Engineer: The target is the archaeal ribonuclease VapC: MTVIDTNVLVYAVLRDSEFNEGARRLLASLERWVVPSIVLYELYWFFREEGYGGEEINAVISSILRSPRTKVVGDGGKYTKRALELTKNPKRFNDMVILATAQDFGRLATYDKKLRRDAERLGIDLLP

The starting design is a nanobody: QVQLVESGGGLVQAGGSLRLSCAVSGRTSSIDFVGWFRQAPGKEREFVAGILWLLETTYVADSAKGRFTISRDNAKNSVYLQMDSLKPEDTALYYCAAAENFRGLGIAKPSAYNYWGQGTQVTVSS

Predicted structure:
């Protein structure tokens, strides 16, 4: 199963992004999406910063939670603990939580070049 | 352009079932949401059920909850409305409609939809 980074979901929603069609095709090719809880939190704040109203944000996040394709993965402290061990730059802590989650699932979908390099070093398969 | 073709309508006795299909063709990458509407004689077009194209999250109107199920076939670009426990008041012309740039709000408003099929008749006899 594939862990989905926040930017993949962002690009799939933003119709004017140059990555929109690619992100939508990528997600459509996967039967299931592993979505860490932290990704949903980041997505919420992203839409808030983009000026979305609370009802719109609630509708988008709820639609992801209710999707039959979505597997939400909570932390329970495990991925936080791994992320603390992985983190060298505190500004990248959330990325390390996502990376730590991807260690359990073996595959990560992300457009973030730095996170892709980290995943390679840990032997995590990448998408695209 | 996106084209929608409904099929599966017909005559059925009360308590029976029908499965409607909506074949979606053309630039399907532009579609966010597909909804089923119905219009009985002398009434306004009303939302029945809908599905997000990518996420496949479903929405069902209160009048159809527990009786109708919407689904999508990923392989065929088709959307299905399974209609069970049909009642005479379900008699209507059923339309498939598609919306671009849809975020889960206003799904019951026909004006939110960019493309419409020509409809398929469902007639439920007593």
């Amino acid at each position: 199963m594939t862990v989905i980074d926040t930017n993949v979901l962002v690009y799939a929603v933003l119709r004017d992004s140059e990555f929109n069609e690619g992100a939508r095709r990528l997600l459509a090719s996967l039967e299931r999406w592993v979505v860490p809880s932290i990704v949903l939190y980041e997505l919420y704040w992203f839409f808030r910063e983009e000026g979305y109203g609370g009802e719109e944000i609630n509708a988008v996040i709820s639609s992801i939670l209710r999707s039959p394709r979505t597997k939400v993965v909570g932390d329970g402290g495990k991925y936080t603990k791994r992320a603390l061990e992985l983190t060298k730059n505190p500004k990248r802590f959330n990325d390390m939580v996502i990376l730590a989650t991807a260690q359990d699932f073996g595959r990560l979908a992300t457009y973030d070049k730095k996170l892709r390099r980290d995943a390679e070093r840990l032997g995590i398969d990448l998408l695209p | 352009q996106v084209q929608l073709v409904e099929s599966g309508g017909g005559l059925v006795q009360a308590g029976g079932s029908l499965r409607l299909s909506c074949a979606v063709s053309g630039r399907t990458s532009s579609i966010d949401f597909v909804g089923w509407f119905r219009q009985a004689p002398g009434k306004e077009r009303e939302f029945v059920a809908g599905i997000l194209w990518l996420l496949e999250t479903t929405y069902v109107a209160d009048s159809a909850k527990g009786r109708f199920t919407i689904s999508r076939d990923n392989a065929k670009n088709s959307v299905y409305l399974q209609m069970d426990s049909l009642k005479p008041e379900d008699t209507a012309l059923y339309y498939c409609a598609a919306a671009e740039n849809f975020r889960g709000l206003g799904i019951a408003k026909p004006s939110a939809y960019n493309y419409w099929g020509q409809g398929t008749q469902v007639t439920v006899s007593s």

How does it sit on the target?

Analyst: Every structure and binding change here is computed from a model of the interface, not measured. Numbering runs sequentially along each chain.

In CDR1, D32 forms salt bridges with target R15 and R24. In CDR2, L54 and L55 rest against a patch around target W33, while T57 and T58 hydrogen-bond along the target's S63 to S67 stretch. In CDR3, R103 pairs with target E56, and L105 lies against the same helix.

Engineer: What happens with D32→L in CDR1 and L55→M in CDR2?

Analyst: Predicted binding is far weaker, so the starting design stays. Leucine cannot make D32's salt bridges, and methionine reshapes a side chain that rested on target W33 and I64. The model cannot place this candidate reliably, and neither substitution can be blamed alone.

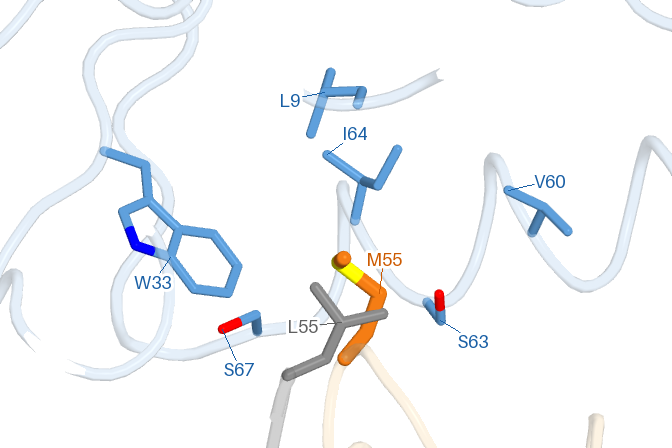
L55→M, with the old side chain gray, the new one orange, and target residues, including W33 and I64, blue. Each close-up shows one of several predicted models, with close polar atoms joined by dashes; the text follows the consensus of the predictions, so the two can differ.

Engineer: And L52→N in CDR2?

Analyst: It is predicted to bind more tightly and becomes the best design so far. The leucine only grazed target S63, and asparagine makes no lasting contact. Binder Y59 gains a hydrogen bond to S63, while L54 and L55 lose some contacts. The benefit may come indirectly, from how the loop settles.

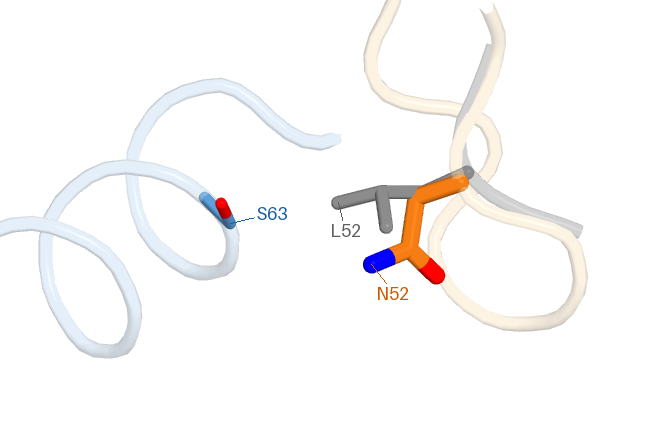
L52→N beside target S63.

Engineer: With N52 in place, what about T57→K in CDR2?

Analyst: That is expected to hurt badly, so threonine stays. T57 hydrogen-bonds to the backbone of target S63 and S67 and sits against R66. No reliable pose emerges for lysine, but a long, positive side chain probably cannot reproduce those close bonds, especially beside an arginine.

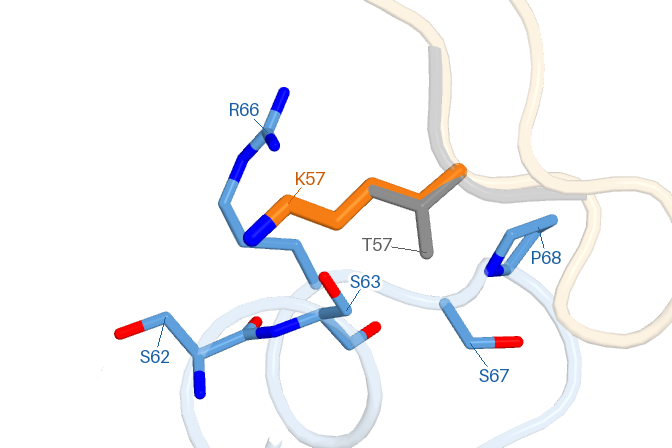
T57→K laid onto the earlier design's pose, near target S63, R66 and S67.

Engineer: How about D32→R in CDR1 with T58→Q in CDR2?

Analyst: The pair is predicted to bind far more weakly and is dropped. D32 paired with target R24, so reversing its charge plausibly brings repulsion. T58 bonded to target R66 through its backbone. With both changed and no trustworthy pose, the cause remains uncertain.

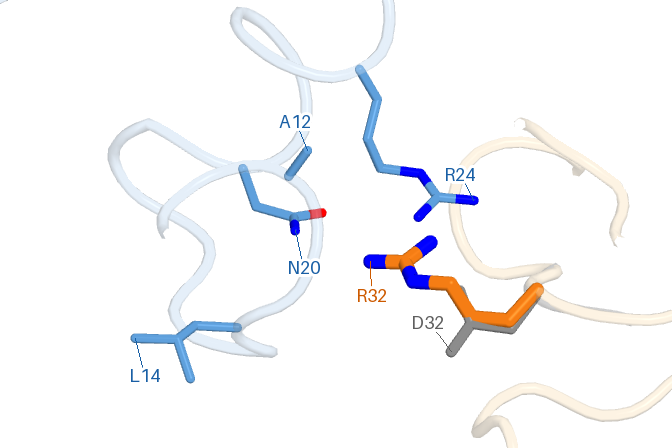
D32→R overlaid on the earlier design's pose, near target N20 and R24.

Engineer: What does L55→I do?

Analyst: It greatly weakens predicted binding, so leucine remains. L55 fits against target W33, S63 and I64, whereas this candidate has no dependable placement. Isoleucine is similarly hydrophobic but branches closer to the backbone, which suggests that shape matters here.

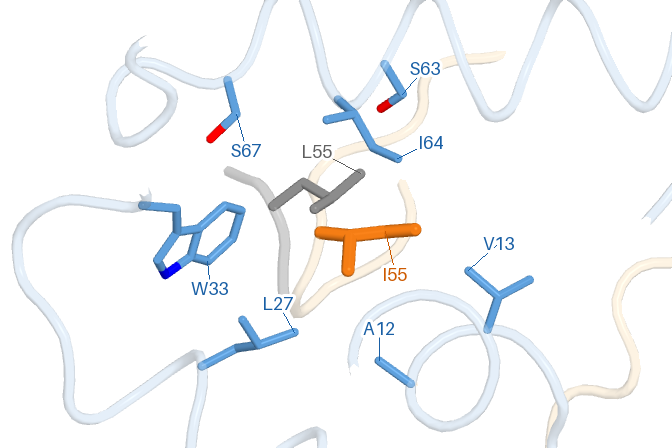
L55→I among target W33, S63, I64 and S67.

Engineer: And L54→F in CDR2 together with G104→N in CDR3?

Analyst: Predicted binding is weaker, and neither is kept. Phenylalanine still meets target R24 but trades L27 and A28 for A12, and binder I31 loses its backbone bond to R24. Where glycine only brushed target A59, asparagine rests on it and bonds to S63, so added contacts do not guarantee improvement.

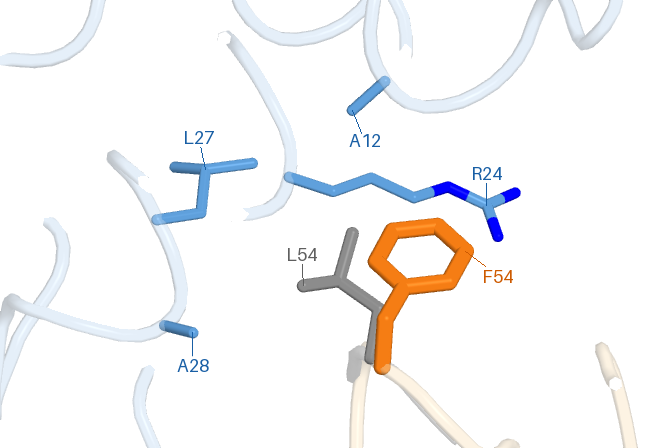
L54→F with target A12, R24, L27 and A28.

Engineer: What about L54→F alone?

Analyst: Predicted binding is essentially unchanged, and L54 stays. The same shift toward target A12 and loss of the I31 bond appear, so the ring seems tolerated. That points to G104→N as the liability in the pair, perhaps because the loop needs glycine's flexibility.

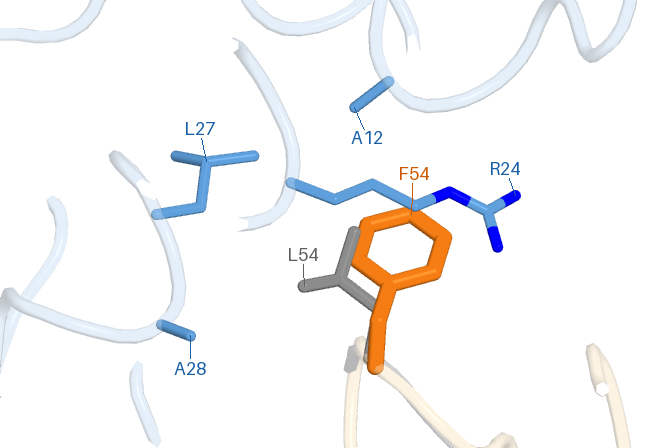
L54→F as a single substitution, near target A12, R24, L27 and A28.

Engineer: How does S29→A in CDR1 fare?

Analyst: It makes no appreciable difference to predicted binding and is not adopted. Serine only skimmed target E21 and R24. Alanine bonds to target R15 through its backbone, which requires no particular side chain.

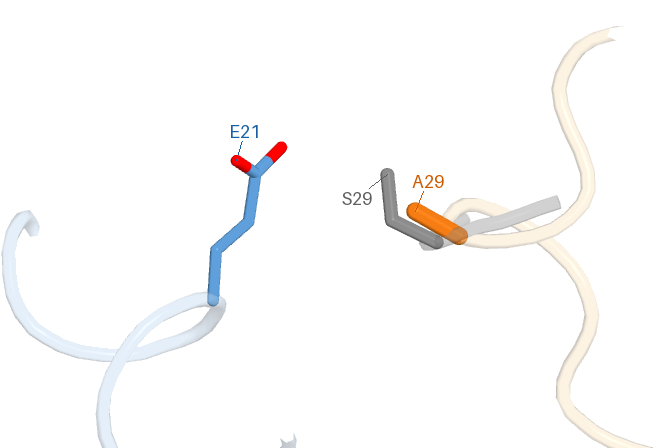
S29→A near target E21.

Engineer: And the binder's E56→M, in CDR2?

Analyst: Predicted binding is stronger, making this the best design so far. Glutamate touched target P68 and formed a salt bridge with R69; methionine lies against both. Binder L54 regains its backbone bond to R69, L55 again meets target S67, and S29 bonds to target R24, although Y59 loses its bond. Proline and the hydrocarbon stem of arginine may reward nonpolar packing more than an exposed charge pair.

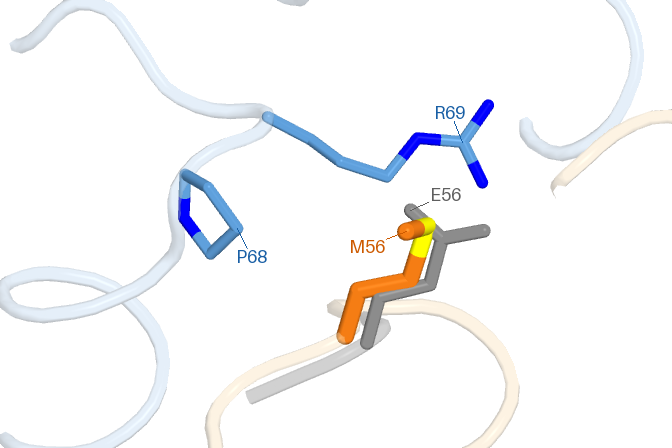
Binder E56→M beside target P68 and R69.

Engineer: Carrying M56 forward, what does L55→Q do?

Analyst: It is expected to hurt, so it is set aside. Glutamine still reaches target W33 and I64 and adds a hydrogen bond to S63, but binder M56 loses its packing against P68 and R69. Burying a polar amide probably costs more than the new bond returns.

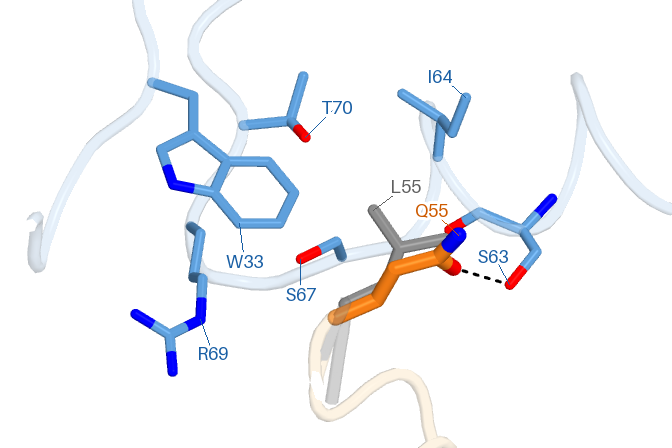
L55→Q with target W33, S63, I64 and R69.

Engineer: What about L105→Y in CDR3?

Analyst: That candidate is predicted to bind more weakly, and leucine is retained. L105 spans target E55, E56 and A59, whereas tyrosine meets only E56. The rigid ring seems to fit this helix surface less well.

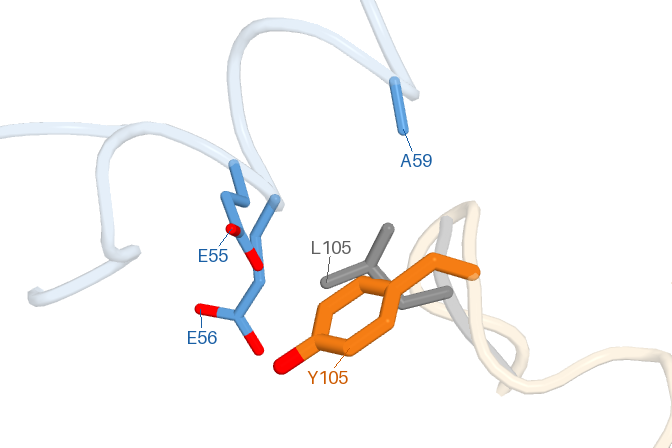
L105→Y against target E55, E56 and A59.

Engineer: And R103→Y in the same loop?

Analyst: Predicted binding is much weaker, so arginine stays. R103 lies against target Y52 and forms a salt bridge with E56. Tyrosine touches target V13, Y52 and V60 but gives up the charge pair, and the extra hydrophobic contact apparently cannot compensate.

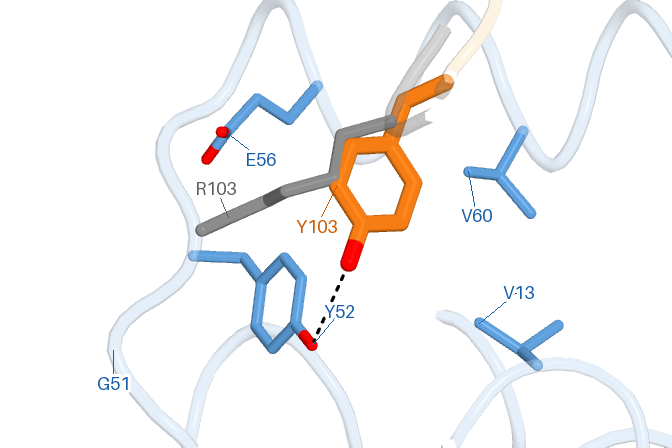
R103→Y among target V13, Y52, E56 and V60.

Engineer: What do A99→I and F102→W, both in CDR3, do together?

Analyst: They are expected to help, and the candidate becomes the best design so far. Neither original residue held a steady target contact. Tryptophan now reaches target S63, and binder E100 gains a backbone bond to target R15. Isoleucine stays off the target but could support the loop, so the credit belongs to the pair.

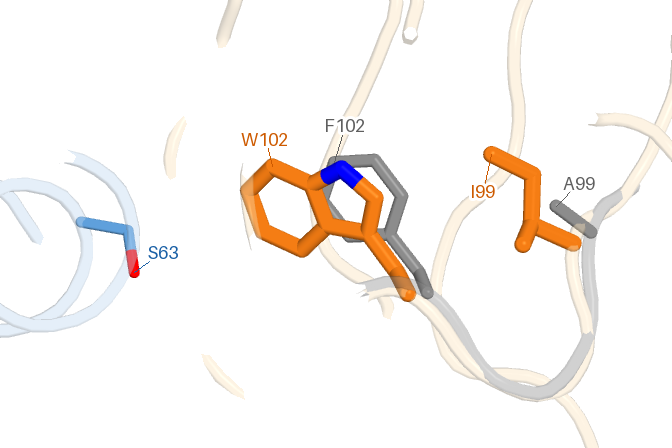
F102→W and A99→I, shown with target S63.

Engineer: On that design, what about I31→V in CDR1?

Analyst: Predicted binding holds level, and I31 remains. Either residue bonds to target R24 through its backbone, which probably explains why trimming the side chain matters little.

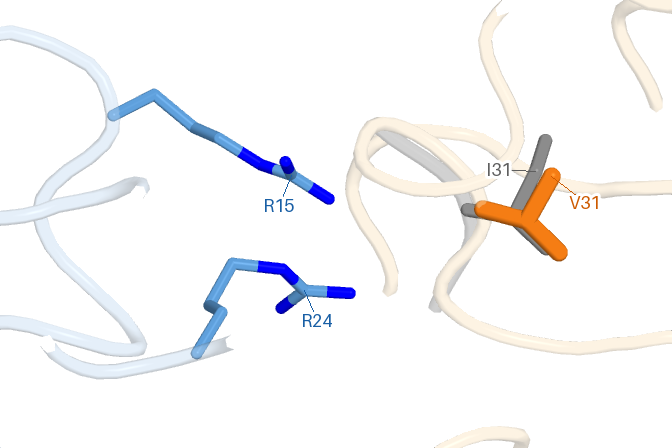
I31→V near target R15 and R24.

Engineer: And S29→D combined with I31→V?

Analyst: No real change in binding is predicted, so neither carries forward. The backbone bonds to target R15 and R24 persist. Aspartate brings a negative charge close to target E21, a repulsion the nearby arginines may offset.

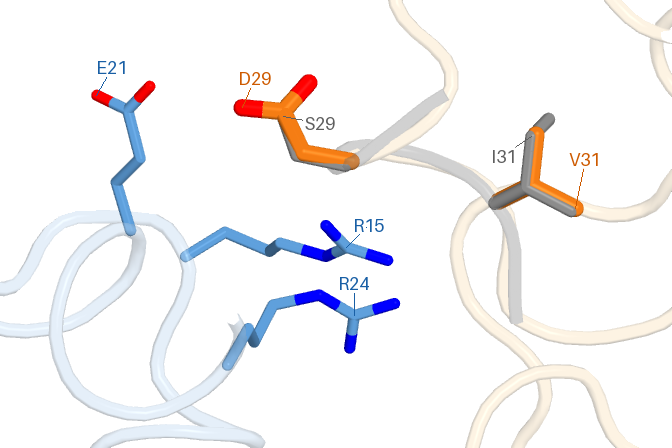
S29→D and I31→V with target R15, E21 and R24.

Engineer: How about M56→L in CDR2?

Analyst: It is predicted to bind about equally well, and methionine stays. M56 rests on target R69 in this design, while leucine touches both P68 and R69. That fits a preference for nonpolar packing rather than for methionine specifically.

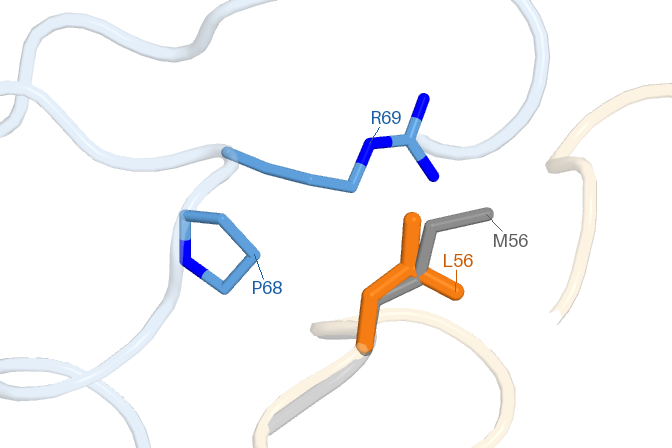
M56→L beside target P68 and R69.

Engineer: Which design comes out best overall?

Analyst: The one carrying L52→N, E56→M, A99→I and F102→W. It is predicted to bind far more tightly than the start, with a confidently modelled interface. Its sequence is: QVQLVESGGGLVQAGGSLRLSCAVSGRTSSIDFVGWFRQAPGKEREFVAGINWLLMTTYVADSAKGRFTISRDNAKNSVYLQMDSLKPEDTALYYCAAIENWRGLGIAKPSAYNYWGQGTQVTVSS

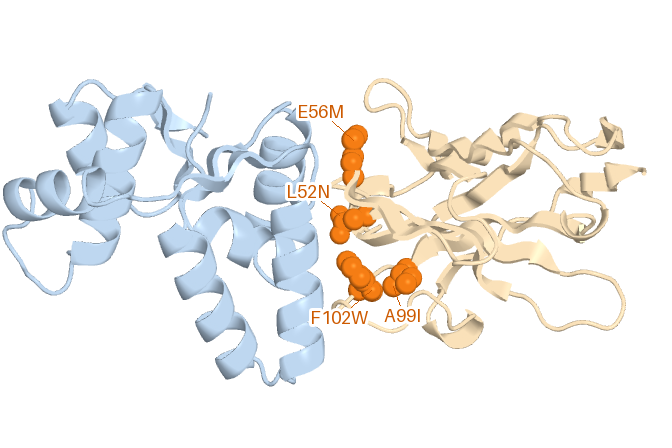
The whole final complex, with the target pale blue, the binder pale orange, and side chains that differ from the start as orange spheres.

Engineer: So what does this target want from a binder?

Analyst: In CDR2, the predictions favor leucine at 55 against target W33 and I64, threonine at 57 bonding to the target's backbone, methionine or leucine at 56 against target R69, and asparagine over leucine at 52. Position 54 accepts leucine or phenylalanine.

In CDR3, they favor arginine at 103 for target E56, leucine at 105, the I99 and W102 pair, and probably glycine at 104. CDR1 holds target R15 and R24 through backbone bonds, leaving some freedom at 29 and 31. Its acidic D32 looks worth keeping, though no candidate changes it alone.

The predictions argue against isoleucine or glutamine at 55, lysine at 57, and tyrosine at 103 or 105.